Student: The target is the co-chaperone DjlA N-terminal domain-containing protein from the Bacteroidota/Chlorobiota group.

Target sequence: MSNELLNKAVSTCFAKIARVDGSIGKEEIDIMNSSDFLKKYKNGNIESIDTSNFFNKIQGEFGSVMKEKLDDEEKKEFIYELVSLIKADNKVHDHEFFLLGHIANSIGFSPTRVAEIINEKGLDSSKTTGWFSWLFG

Starting nanobody, with each chain numbered sequentially: QVQLQESGGGLVQAGGSLRLSCAASGYGVRGLVMAWYRQAPGKEREFVAAINRSGSPFYADSVKGRFTISRDNAKNTVYLQMNSLKPEDTAVYYCAALPKHRKLWNFYWGQGTQVTVSS

Here is the predicted structure of the unmutated complex.
């Protein structure tokens, strides 16, 4: 009970982002395997995680547990790692940022806060900047 | 605060067309980014198309060239014109909205409308 739901929530977010184009690429696998953050929360083989009903779960129990149990630095790192995964291997699909929005909302991070994390961590790129410009445009 | 109401679903033969509508109502409907998602039985809900408030569209690869998203800002309504429909387009189509707000994500979902494409 203690961290099992949290681990599932975090791992499912990574699985959903990684699968948005129907497969998990090598760059995405390498990023996830090298992530000290994700290692703390890994819940089995990420390729087999059930991501069905994700939008209901992220608006409910997954979002709630992450918002409550992750501290501010862990939330920042969580968002940073998700953005890194989105940008891996230049396979960025613009709708992945909609998924990021759902996840960020679930932990209480505003669009402005996410933009700050992207800039602070040096992840800014034409696609990331373009998406925020398109969204707020 | 925002309610979304989809319409226009139904049964259509392969190769046919349907036009879905999603009307937004309630407080704070100005400046919405609107999107369509779909979910087939036993499948994950997947992105279809989105449109920002100025009318700039964005599409999933699987529907590019067949589907067109558009909006009528005076009616707070978004449309999805679906042409050249295939059986694999069969799904419940959900409207989603994200009002413009720098400090908050206010994601809203409609109840869905069924689209069934027969061979």
């Amino acid at each position: 009970m203690s961290n099992e739901l949290l681990n599932k929530a975090v791992s499912t977010c990574f699985a959903k982002i990684a699968r948005v184009d129907g497969s998990i690429g090598k760059e995405e696998i390498d990023i996830m395997n090298s992530s000290d953050f994700l290692k703390k929360y890994k819940n089995g083989n990420i390729e087999s995680i059930d991501t069905s009903n994700f939008f209901n779960k992220i608006q409910g129990e997954f979002g709630s547990v992450m918002k409550e149990k992750l501290d501010d630095e862990e939330k920042k790192e969580f968002i940073y790692e998700l953005v890194s995964l989105i940008k891996a291997d230049n396979k960025v699909h613009d709708h992945e940022f909609f998924l990021l929005g759902h996840i960020a909302n679930s932990i209480g991070f505003s669009p402005t806060r996410v933009a700050e994390i992207i800039n602070e961590k040096g992840l800014d790129s034409s696609k990331t900047t373009g998406w925020f410009s398109w969204l707020f445009g | 605060q925002v309610q979304l109401q989809e319409s226009g679903g139904g049964l259509v033969q392969a190769g046919g067309s349907l036009r879905l509508s999603c009307a937004a109502s309630g407080y704070g409907v100005r400046g919405l980014v609107m999107a369509w998602y779909r979910q087939a039985p036993g499948k994950e809900r997947e992105f279809v198309a989105a449109i920002n408030r100025s009318g700039s569209p964005f599409y999933a690869d699987s529907v590019k060239g067949r589907f067109t998203i558009s909006r009528d800002n005076a009616k707070n309504t978004v449309y999805l014109q679906m042409n050249s429909l295939k059986p694999e387009d069969t799904a419940v189509y959900y409207c989603a909205a994200l009002p413009k707000h720098r400090k908050l994500w206010n994601f809203y979902w409609g109840q869905g409308t069924q689209v069934t494409v027969s061979s």

Tutor: The structures here are computed, so every effect on binding is a prediction rather than a measurement.

Student: What does the first round, N52D/K103F/W105G, do to the nanobody?

Tutor: Predicted binding is weaker, so the start remains the running best. Originally, N52 in CDR2 hydrogen-bonds to the backbone of target W134, while K103 in CDR3 grazes target S110 and P111. Nearby, binder W105 lies against target G101, A104, N105, S110, P111, W131 and L135 and hydrogen-bonds to the backbone of target F109. The variant cannot be placed reliably. Losing the large indole ring is a plausible cause, but the three substitutions cannot be separated.

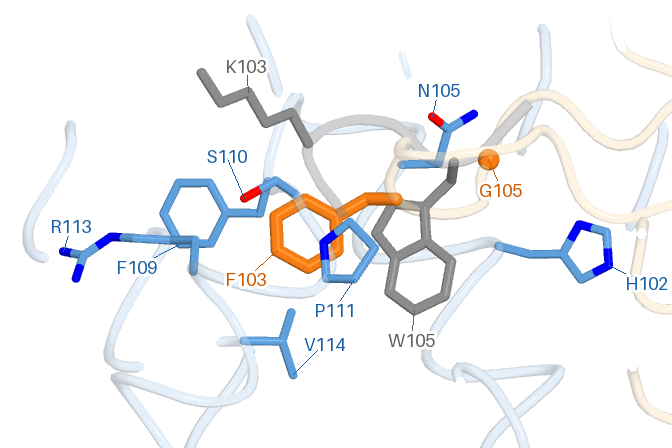
W105G and K103F laid onto the earlier pose near target N105, F109, S110 and P111, with old side chains gray, new ones orange and target residues blue. Dashes in these pictures mark polar contacts in a single prediction; the text follows the consensus of the predictions, so the two can differ.

Student: What about N52M/W105M/F107H?

Tutor: This is expected to reduce affinity and is not kept. Besides changing binder N52 and W105, it replaces CDR3's F107, whose ring rests on the target helix at G101, H102 and N105. Methionine lacks tryptophan's hydrogen-bond donor, and histidine is more polar than phenylalanine. Either could matter, but no dependable pose emerges and no single substitution can be blamed.

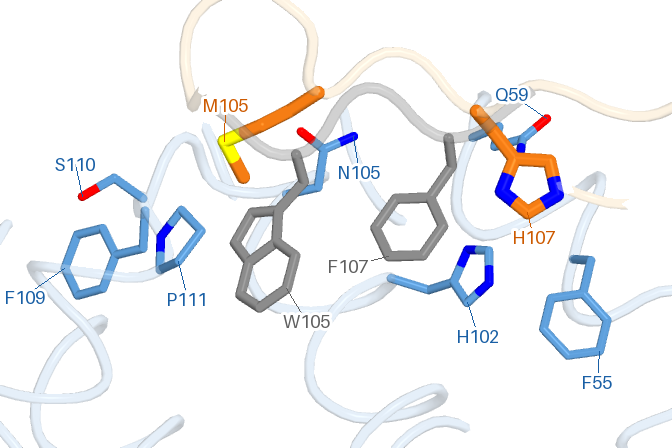
W105M and F107H laid onto the earlier pose, with target H102, N105, F109 and P111.

Student: How does L104Y in CDR3 fare?

Tutor: It is superior by the score and becomes the running best. Leucine only brushes target S110 and P111, and tyrosine brushes just P111. Elsewhere, binder W105 gains target V114, but binder F47 loses target F98, binder N52 and S56 each lose a hydrogen bond to target W134, and binder D61 approaches the like charge of target D21. These mixed changes do not explain the gain.

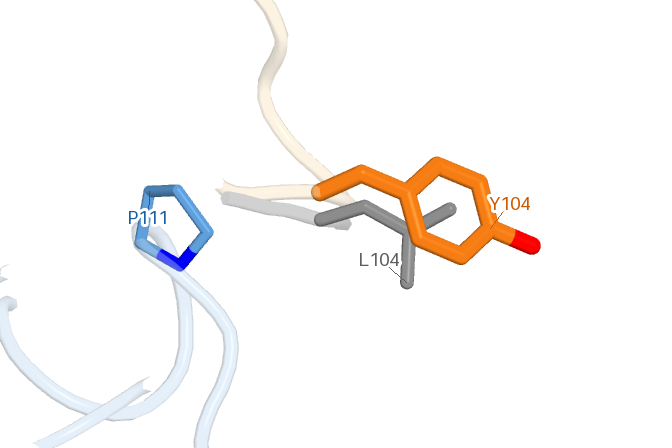
L104Y beside target P111.

Student: With Y104 in place, what follows from F107M?

Tutor: The modelled interface deteriorates sharply, so F107 stays. In the running best, its ring sits against target F98, G101 and H102, whereas the methionine variant has no trustworthy pose. Methionine is hydrophobic but flexible, which suggests that this helical surface favors a flat, rigid partner.

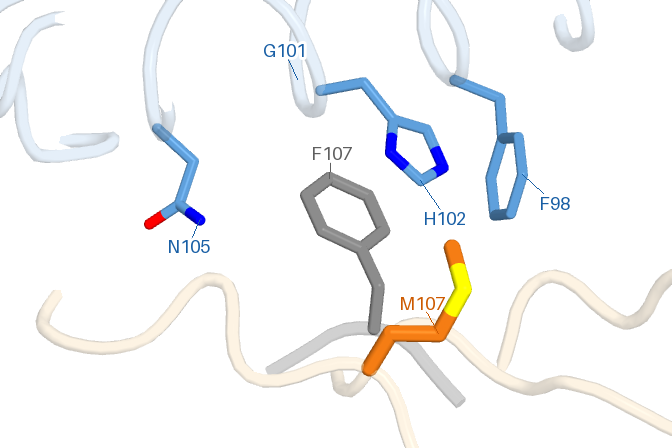
F107M with target F98, G101, H102 and N105.

Student: And F58S, in CDR2?

Tutor: It is expected to enhance affinity and joins L104Y in the running best. Phenylalanine presses against target H93 and D94, while serine only skims D94. Binder V33 and L98 also gain contact with target W131. A small polar group may suit the acidic neighbor better than a bulky hydrophobic ring, though the new packing elsewhere could contribute too.

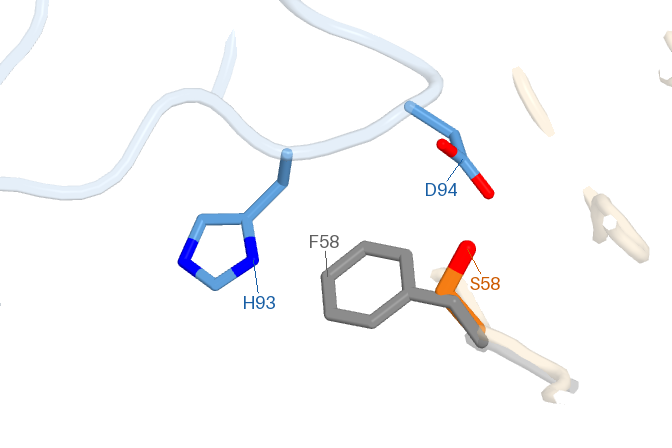
F58S beside target H93 and D94.

Student: What happens when K103D reverses a charge in CDR3?

Tutor: Predicted binding is about the same, and K103 is retained. Both side chains make only glancing contact with target S110 and P111. The pose shifts: binder E44 gains a salt bridge to target R19, and binder A50 and N52 meet target W134. Meanwhile, binder V33 and L98 leave target W131, and binder K100 leaves target W134. The gains and losses may cancel.

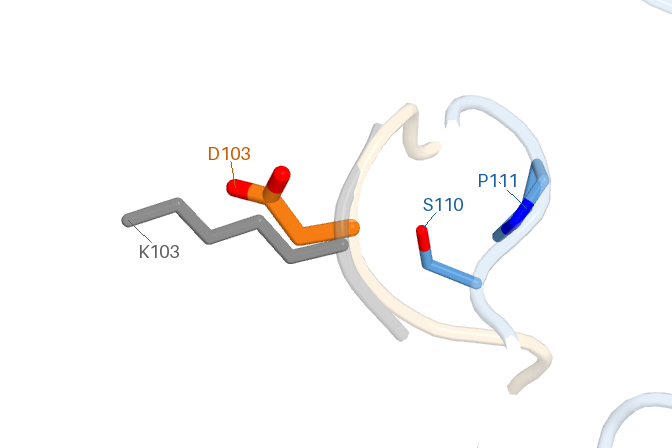
K103D near target S110 and P111.

Student: How does F107Q compare with the running best?

Tutor: It is predicted to destabilize the complex severely and is dropped. Glutamine puts a flexible, polar amide where the ring meets target F98, G101 and H102, and no reliable binding arrangement results. Together with methionine, it suggests that a chain of roughly similar reach cannot replace the aromatic face.

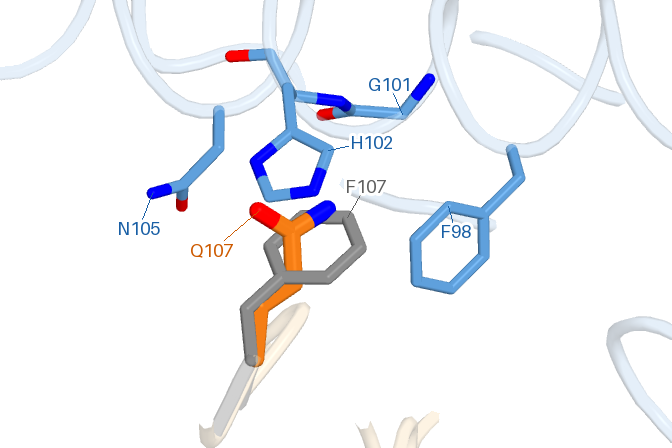
F107Q with target F98, G101, H102 and N105.

Student: And F107L at the same position?

Tutor: It is inferior by the score, so phenylalanine stays. Leucine preserves contact with target F98 and H102 but loses G101, and it costs less than methionine or glutamine. Its branched hydrocarbon may partly imitate the ring. Glycine has no side chain and leaves the helix backbone exposed, a surface that a flat ring probably covers better.

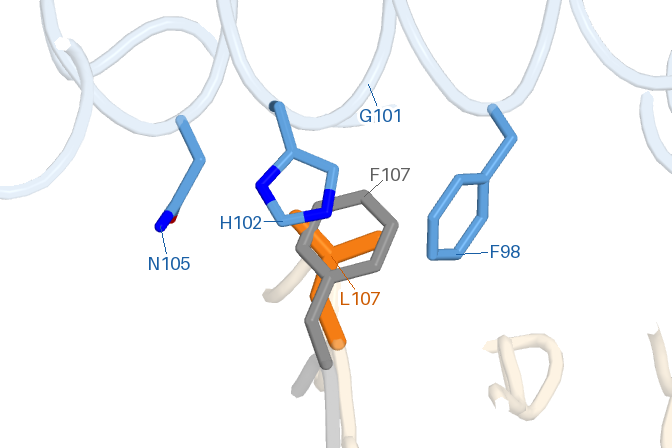
F107L alongside target F98, G101, H102 and N105.

Student: What does W105M do on its own?

Tutor: Predicted binding is far weaker, and the running best stands. Its tryptophan spans target G101, A104, N105, S110, P111 and V114 and hydrogen-bonds to the backbone of target F109. With methionine, the nanobody's placement is uncertain. This round isolates position 105, where the likely losses are the broad ring surface and the indole NH.

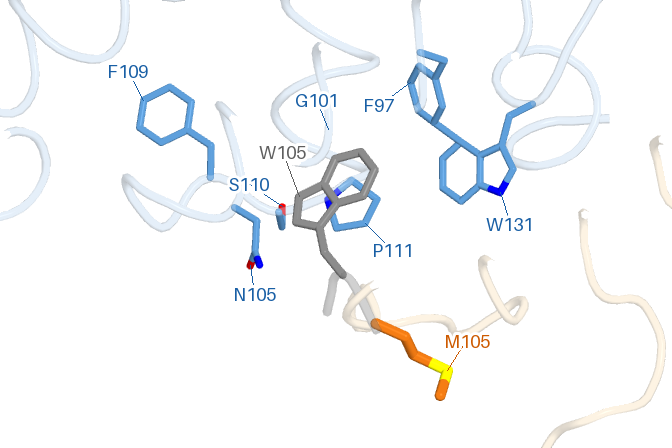
W105M laid onto the earlier pose, with target G101, N105, F109, S110 and P111.

Student: What is the effect of V33I in CDR1?

Tutor: Expected affinity is essentially unchanged, so valine remains. Valine contacts target W131, while isoleucine, one carbon larger, meets target F97 and W134 instead. Binder Y37 loses target F55, and binder L98 loses target W131. This looks like an exchange of hydrophobic contacts with no net benefit.

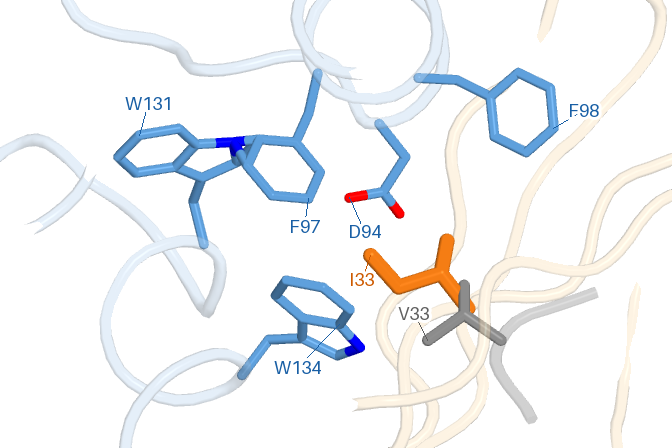
V33I among target F97, F98, W131 and W134.

Student: How about R102P in CDR3?

Tutor: It is level by the score and is not carried forward. Arginine hydrogen-bonds to target T112 through its backbone, and proline keeps those bonds, which probably explains why such a different side chain is tolerated. In the binder's framework, A35 gains target W131 and F47 gains target D94, while Y37 loses target F55.

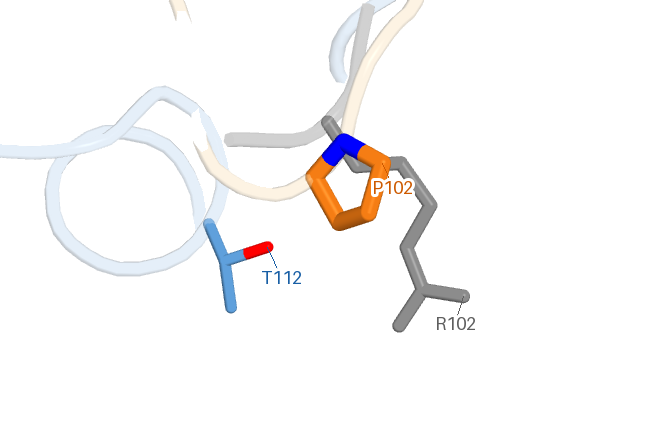
R102P beside target T112.

Student: What comes of L98I/H101T/K103D, all in CDR3?

Tutor: The modelled interface deteriorates, so the set is not adopted. Binder position 98 moves from target W131 to target F98. Binder T101 keeps histidine's light touch on target P111 and adds one on F136, while position 103 still grazes target S110 and P111. Binder D61 gains a salt bridge to target K91, and binder R102 reaches target F136. However, binder V33, K100 and W105 lose target W131, W134 and V114, respectively. The lost packing may outweigh the gains, but no one substitution is shown to be responsible.

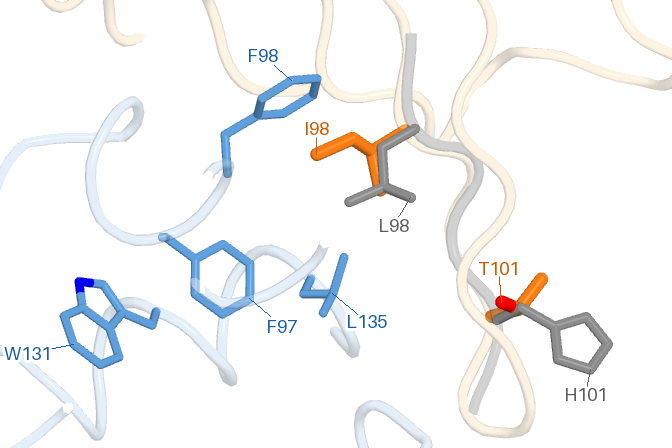
L98I and H101T with target F97, F98, W131 and L135.

Student: What does the round with W105L show?

Tutor: It is expected to reduce affinity greatly, so W105 is kept. The variant has no credible pose. Leucine's side chain cannot donate the hydrogen bond to target F109 and is probably too small to cover the patch from target G101 to V114. As with methionine, hydrophobicity alone appears insufficient.

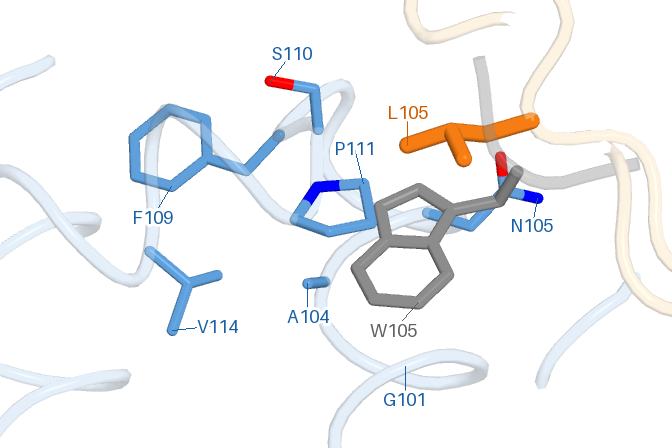
W105L laid onto the earlier pose, with target G101, A104, N105, F109 and V114.

Student: And the combination L98I/K100V/H101T?

Tutor: Predicted binding is stronger, and all three enter the running best. Binder K100 lies against target W134, whereas V100 settles against target L135 and F136. Binder I98 again trades target W131 for F98, and binder T101 lightly touches target P111 and F136. As the pose shifts, binder F47 and A50 gain target F98, and A50 also gains target W134. Binder V33 loses target W131, and binder F107 loses target F98.

Valine plausibly suits those nonpolar neighbors better than charged lysine. Still, this set differs from the earlier L98I/H101T/K103D at both 100 and 103, so the credit belongs to the combination.

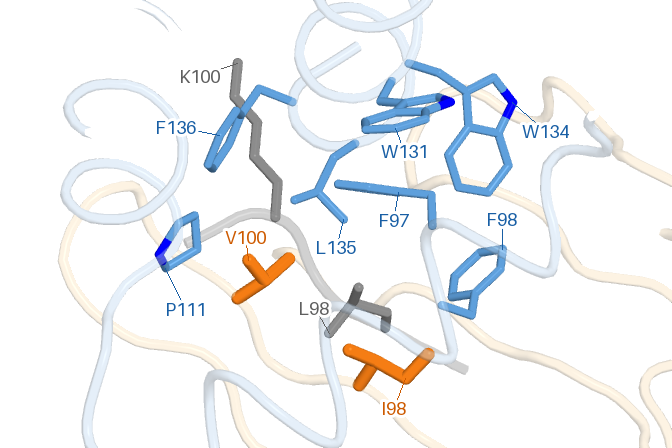
K100V and L98I with target F98, W131, W134, L135 and F136.

Student: What does I51W in CDR2 do?

Tutor: It is far inferior by the score, and isoleucine stays. I51 only just reaches target W134, and tryptophan makes no consistent target contact. Binder F47 and A50 lose target F98, and A50 swaps target W134 for D94, while binder Y37 and A96 pick up target F98. The bulky ring may act indirectly, disturbing how neighboring binder residues meet the target.

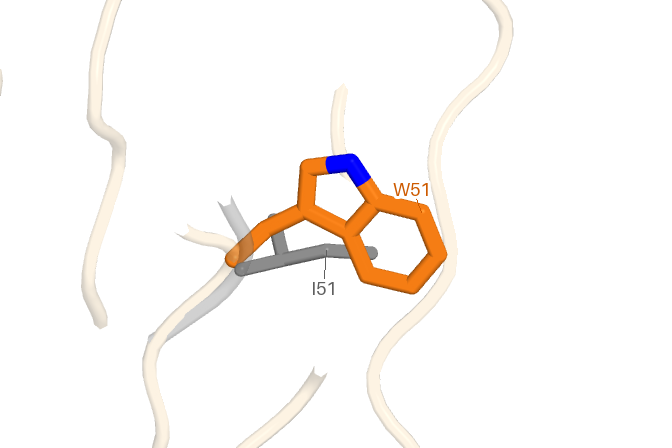
I51W with the old binder laid onto the new pose and no target residue close enough to draw.

Student: How does K103T turn out?

Tutor: The modelled interface holds about steady, and the running best is unchanged. Threonine skims target S110 and P111 as lysine does, adding a faint contact with target T112. Alongside K103D, this suggests that charge matters little at this peripheral position.

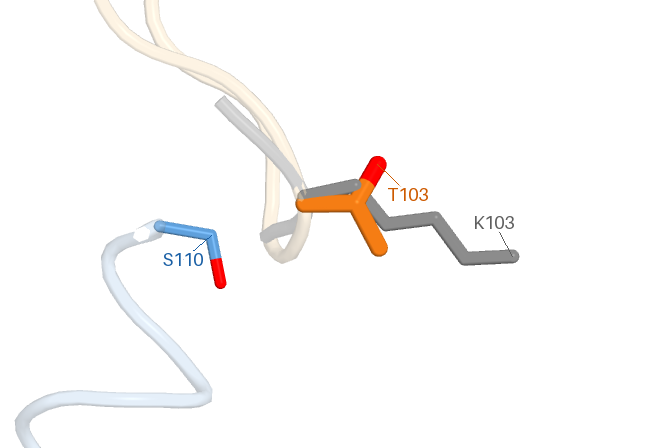
K103T near target S110.

Student: Which design is best overall?

Tutor: It carries F58S/L98I/K100V/H101T/L104Y. Its predicted binding is far stronger than that of the start, with moderate confidence in the modelled interface.

Final sequence: QVQLQESGGGLVQAGGSLRLSCAASGYGVRGLVMAWYRQAPGKEREFVAAINRSGSPSYADSVKGRFTISRDNAKNTVYLQMNSLKPEDTAVYYCAAIPVTRKYWNFYWGQGTQVTVSS

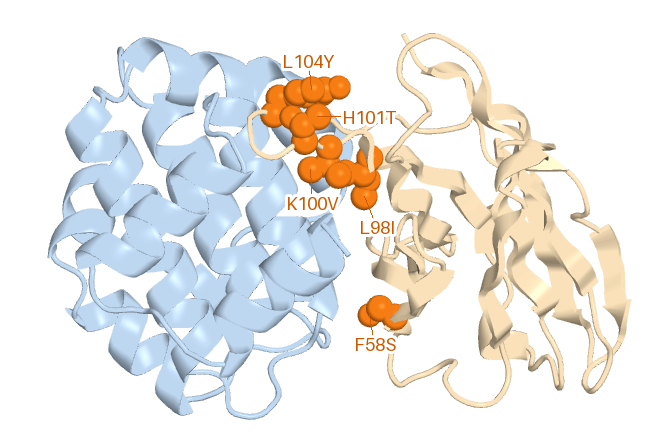
The whole final complex, with the target pale blue, the binder pale orange and side chains that differ from the start as orange spheres.

Student: What does this target want from a binder?

Tutor: The predictions most clearly favor two aromatic residues in CDR3. Tryptophan at 105 covers the target helix and loop around G101, N105 and P111 and hydrogen-bonds to the backbone of target F109. Phenylalanine at 107 lies along target G101, H102 and N105.

Around them, the predictions favor compact hydrophobic side chains, with binder I98 on target F98 and binder V100 on target L135 and F136, supported as a set with T101. They also prefer small, polar serine at binder position 58 beside target D94, and tyrosine at 104 for reasons the contacts leave unclear.

The final model also has binder V33, A50, N52 and S56 around target W134, binder Y37, R45 and W109 on target F55, binder F47 on target H95 and F98, and a salt bridge from binder E44 to target K16. Most of these are untested by substitution.

Binder positions 33, 102 and 103 tolerate the single substitutions tried, without predicted gain. The predictions argue against a bulky tryptophan at 51 and against replacing the rings at 105 and 107 with smaller or more flexible side chains, even hydrophobic ones.